Biochemist: The target is large ribosomal subunit protein bL9 from Candidatus Taylorbacteria.

Target sequence: MKVVLNQDIKGVGKKFEVKDVSDGYACNYLIPNKLAARASSSAIDEASKALSQIETRRKIQEDLVHKNLKSLAGASVIFAEKASERGHLFAGIHEDLIAAEIKKQLGVDLVPSFIFLEKPIKTVGGHEIKIKAKGEEAVVKIIVDRF

Starting minibinder sequence: SKEEEEAKRERTRVFVFLDKISEIVKNNPKFQEMIKMLKMMARQKSKKEDFEEIFKLVKELLKEVEEDQNQ

Structural biologist: All structures and effects on binding here are computed predictions, plausible but unmeasured.

Biochemist: How does the binder variant L62Y compare with the starting design in affinity?

Structural biologist: It is predicted to fall short. On the binder's third helix, either side chain rests against target F147. Binder R13 and F17 lose packing against target D145, with R13 turning to target I78, so the larger ring may disturb the fit indirectly.

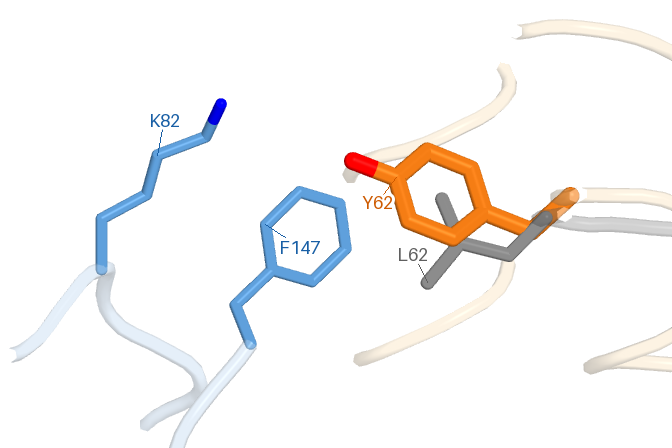
L62Y, with the old side chain gray, the new one orange, and target K82 and F147 blue. Each close-up shows one of several predicted models, with close polar atoms joined by dashes; the text follows the consensus of the predictions, so the two can differ.

Biochemist: Is binding stronger or weaker with R9V and T12Q?

Structural biologist: Stronger, by prediction, making this the best design so far. On the first helix, R9 lay against target I78 and I143, which valine only grazes. Q12 keeps the threonine's contact with target I78 but loses target Q105. These sparser contacts don't explain the gain, and neither mutation can take sole credit.

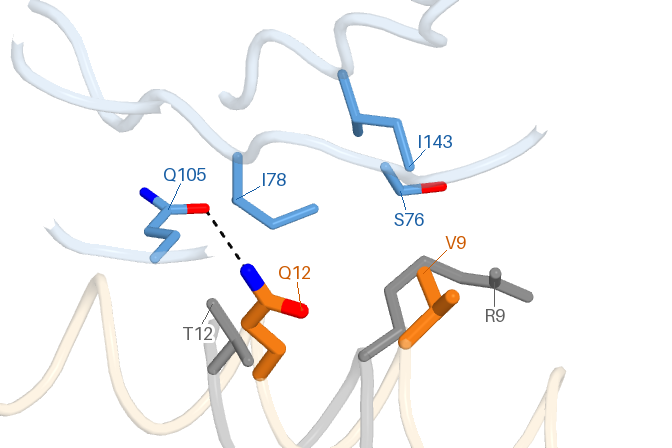
R9V and T12Q beside target S76, I78, Q105 and I143.

Biochemist: Building on that, is binding preserved, improved or reduced after Q12E and F17H?

Structural biologist: Reduced, in the prediction. E12 adds contact with target Q105. H17 forms a hydrogen bond to target D145 but gives up target F147, and that lost aromatic contact may outweigh the additions.

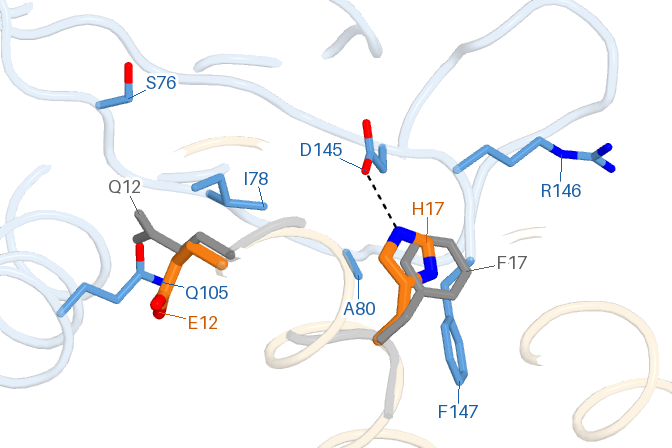
Q12E and F17H with target I78, A80, Q105, D145 and F147.

Biochemist: Tell me plainly whether Q12E with I21M helps or harms binding.

Structural biologist: It is expected to harm it. Position 12 still meets target I78, but methionine only brushes target F147, where isoleucine sat snugly. Either looser packing or a new charge beside a hydrophobic residue could be responsible.

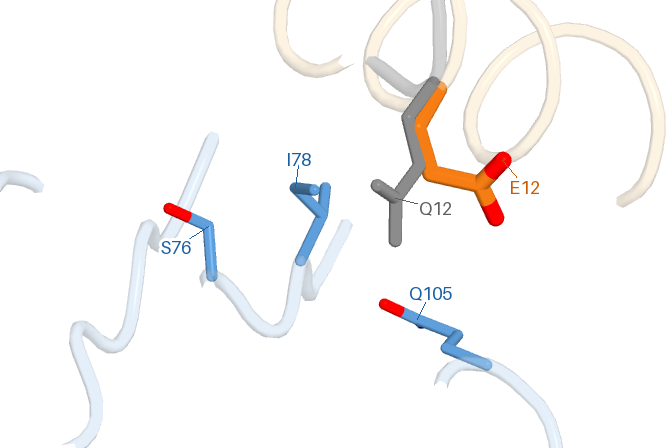
Q12E near target S76, I78 and Q105.

Biochemist: Does F17L do anything to binding at all?

Structural biologist: Yes, it weakens predicted binding. Phenylalanine covers target A80, D145 and F147, whereas leucine hardly reaches A80 and F147. Binder K20 also loses its salt bridge to target E81. Leucine seems too small for this spot.

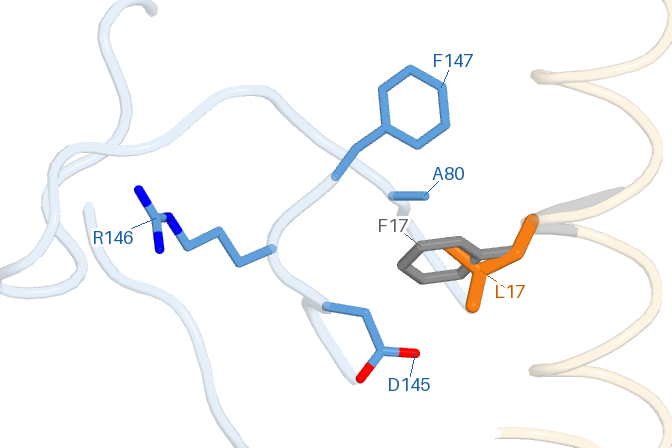
F17L among target A80, D145, R146 and F147.

Biochemist: How does the variant with R13T, V16D, F17Y and I21V compare with the best design so far?

Structural biologist: It is predicted to fall far short, and cannot be placed reliably on the target. Plausible costs are losing R13's salt bridge to target D145 and putting a charge where V16 met hydrophobic target I78 and A80.

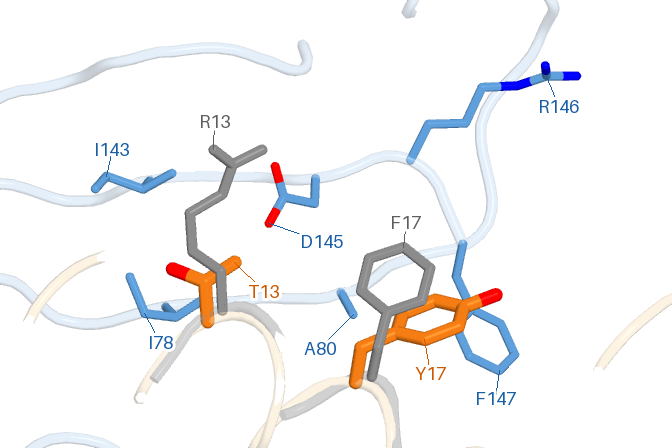
F17Y and R13T, overlaid on the earlier pose, with target I78, A80, D145 and F147.

Biochemist: Pick the word for binding with L62R: stronger or weaker?

Structural biologist: Stronger, as modelled, so R62 joins V9 and Q12 in the best design so far. Arginine's long side chain keeps leucine's contact with target F147. However, it sits near the likewise positive target K82, and binder F17 loses target A80, so the contacts leave the gain unexplained.

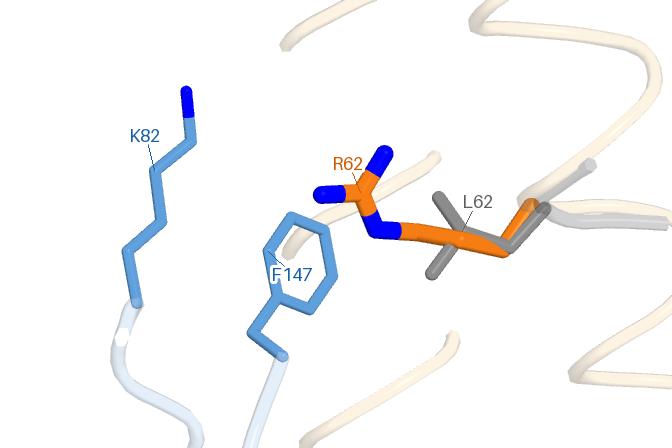
L62R beside target K82 and F147.

Biochemist: Is binding preserved, improved or reduced following Q12R, V16T, F17H and K20R?

Structural biologist: Predicted binding is greatly reduced. R12 trades packing against target I78 for a hydrogen bond to the backbone of target S76. H17 gains target A80 and D145 but again loses F147. T16 adds target A80, and R20 keeps lysine's contacts. Making this face more polar may cost more than the new bonds repay.

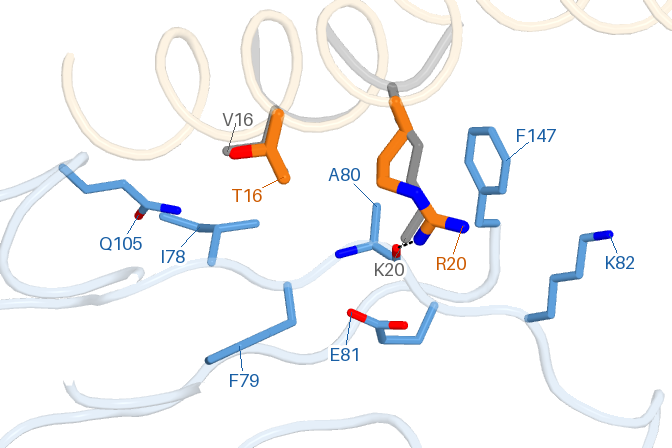
K20R and V16T with target I78, F79, A80, E81 and F147.

Biochemist: Do Q12I, V16I, I21L and Q69E together help or harm?

Structural biologist: They harm computed binding badly. I12 and L21 keep their partners, and position 69 has no lasting target contact either way. I16 keeps target I78 but loses F79, and binder K20's salt bridge to target E81 disappears. Shape may matter here as well as hydrophobicity.

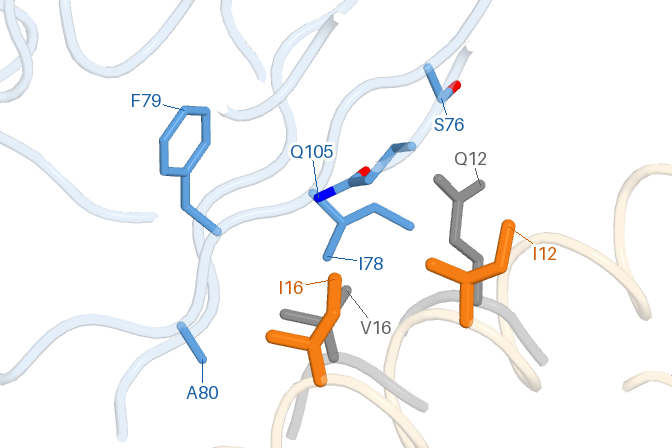
V16I and Q12I near target S76, I78, F79, A80 and Q105.

Biochemist: Does combining V9T, V16Q, K20R and R62Y affect binding at all?

Structural biologist: Yes, it sharply weakens predicted binding, leaving no dependable pose. V16 had rested against target I78 and F79, which probably suit polar glutamine poorly, but the four effects can't be separated.

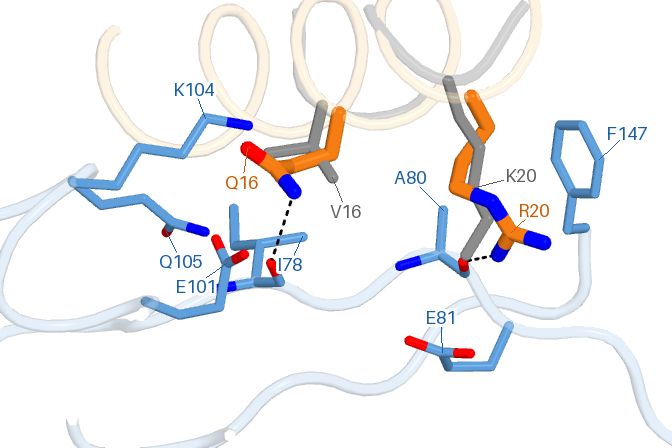
K20R and V16Q with target I78, A80, E81, Q105 and F147.

Biochemist: How does the variant with V9R, Q12T, L57E and R62F compare with the best design so far?

Structural biologist: Its predicted affinity is lower. Position 9 still only skims the target, T12 adds target Q105, and F62 keeps target F147, so the contacts offer little explanation. Position 57 makes no steady target contact, though glutamate there might unsettle the binder's own fold.

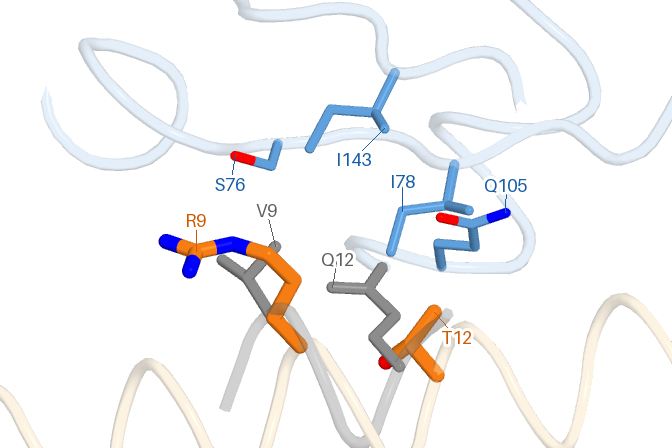
Q12T and V9R beside target S76, I78, Q105 and I143.

Biochemist: Stronger or weaker with F17D and K20N?

Structural biologist: Far weaker, by prediction, with no trustworthy bound arrangement. Both original residues touched target F147, and K20 also bonded to target E81 and the backbone of target A80. Short polar replacements probably can't do those jobs, and target D145 may repel the aspartate.

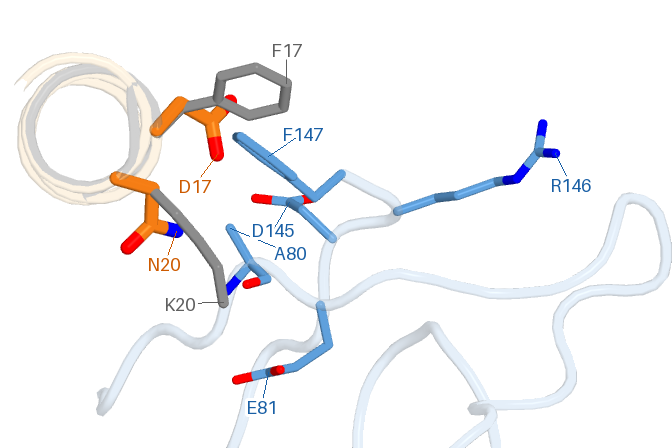
K20N and F17D, overlaid on the earlier pose, with target A80, E81, D145 and F147.

Biochemist: Is binding preserved, improved or reduced after V9M and K20E?

Structural biologist: Greatly reduced in the prediction, and the binder's placement becomes uncertain. V9 had little contact to lose, so the likelier cause is the charge reversal, which puts an acid where lysine paired with target E81.

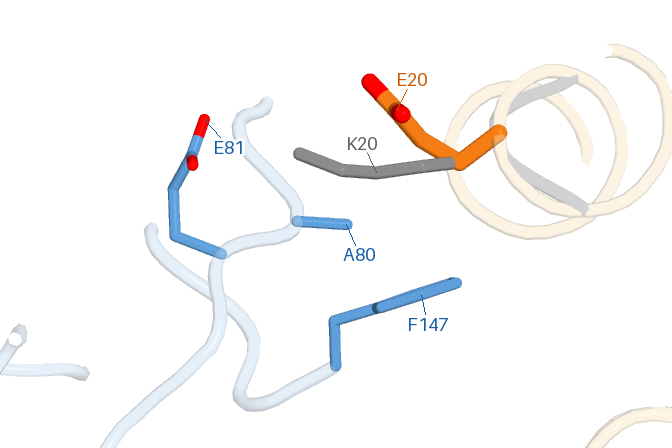
K20E, overlaid on the earlier pose, with target A80, E81 and F147.

Biochemist: Plainly, does F17M help or harm?

Structural biologist: It harms modelled binding. Methionine keeps target F147 and adds A80, while binder R62 gains a hydrogen bond to the backbone of target F147. Those contacts don't explain the loss, though a flexible chain may be a poor substitute for a rigid ring.

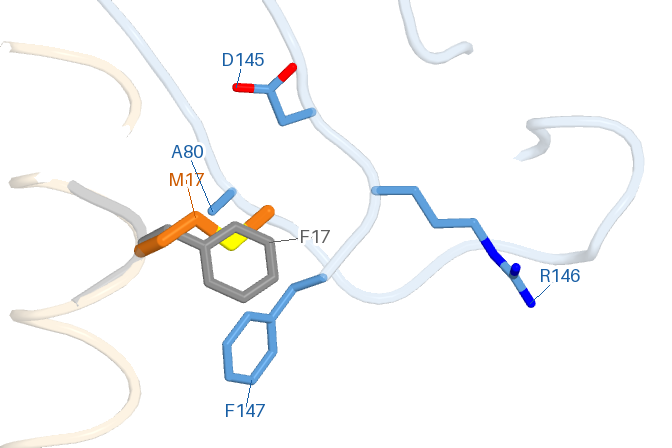
F17M among target A80, D145, R146 and F147.

Biochemist: Do K20W and R62V do anything to binding?

Structural biologist: Yes, they are predicted to weaken it severely, and no convincing pose emerges. Tryptophan cannot replace lysine's salt bridge to target E81, and valine may be too short to reach target F147 as arginine did.

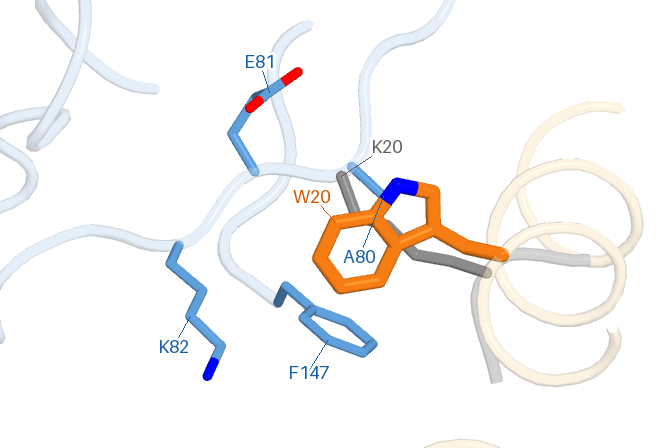
K20W near target A80, E81, K82 and F147.

Biochemist: How does the variant with F17W, I24L, R62K and E64D compare with the best design so far?

Structural biologist: It is predicted to outperform it, so all four mutations stay. Where F17 touched only target F147, tryptophan spans target A80, D145, R146 and F147 and hydrogen bonds to D145. L24 and K62 keep target F147, while position 64 still has no stable target contact. A broad ring with a hydrogen bond donor plausibly explains the gain, but no variant isolates it.

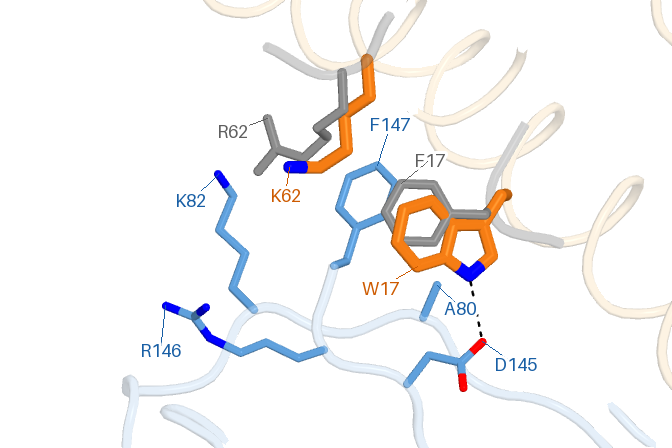
F17W and R62K with target A80, K82, D145, R146 and F147.

Biochemist: Which design is best overall?

Structural biologist: That one, which is predicted to bind far better than the start, with a confidently modelled interface. Relative to the start, it carries R9V, T12Q, F17W, I24L, L62K and E64D.

Its sequence is: SKEEEEAKVERQRVFVWLDKISELVKNNPKFQEMIKMLKMMARQKSKKEDFEEIFKLVKELKKDVEEDQNQ

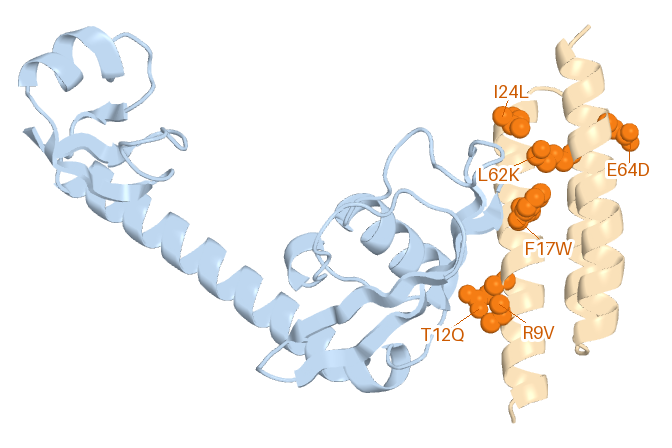
The whole final complex, with the target pale blue, the binder pale orange and side chains that differ from the start as orange spheres.

Biochemist: What does this target want from a binder?

Structural biologist: The predictions favor a helix that covers target I78 and surrounds target F147. Binder Q12 and V16 cover I78, with Q12 also hydrogen bonding to target Q105 and the backbone of target S76 in the final design. Around F147, they favor a large aromatic at binder position 17, hydrophobic residues at 21 and 24, and a long positive side chain at 62. Binder R13 and K20 supply salt bridges to target D145 and E81, respectively.

They disfavor leucine or methionine at 17 and tyrosine at 62, each seen as a single mutation. Every variant replacing binder V16, K20 or I21 also fares worse, as do those with histidine or aspartate at 17, although always alongside other mutations. On that evidence, the predictions favor keeping the compact valine, the lysine and the isoleucine, and avoiding new acidic residues on this face.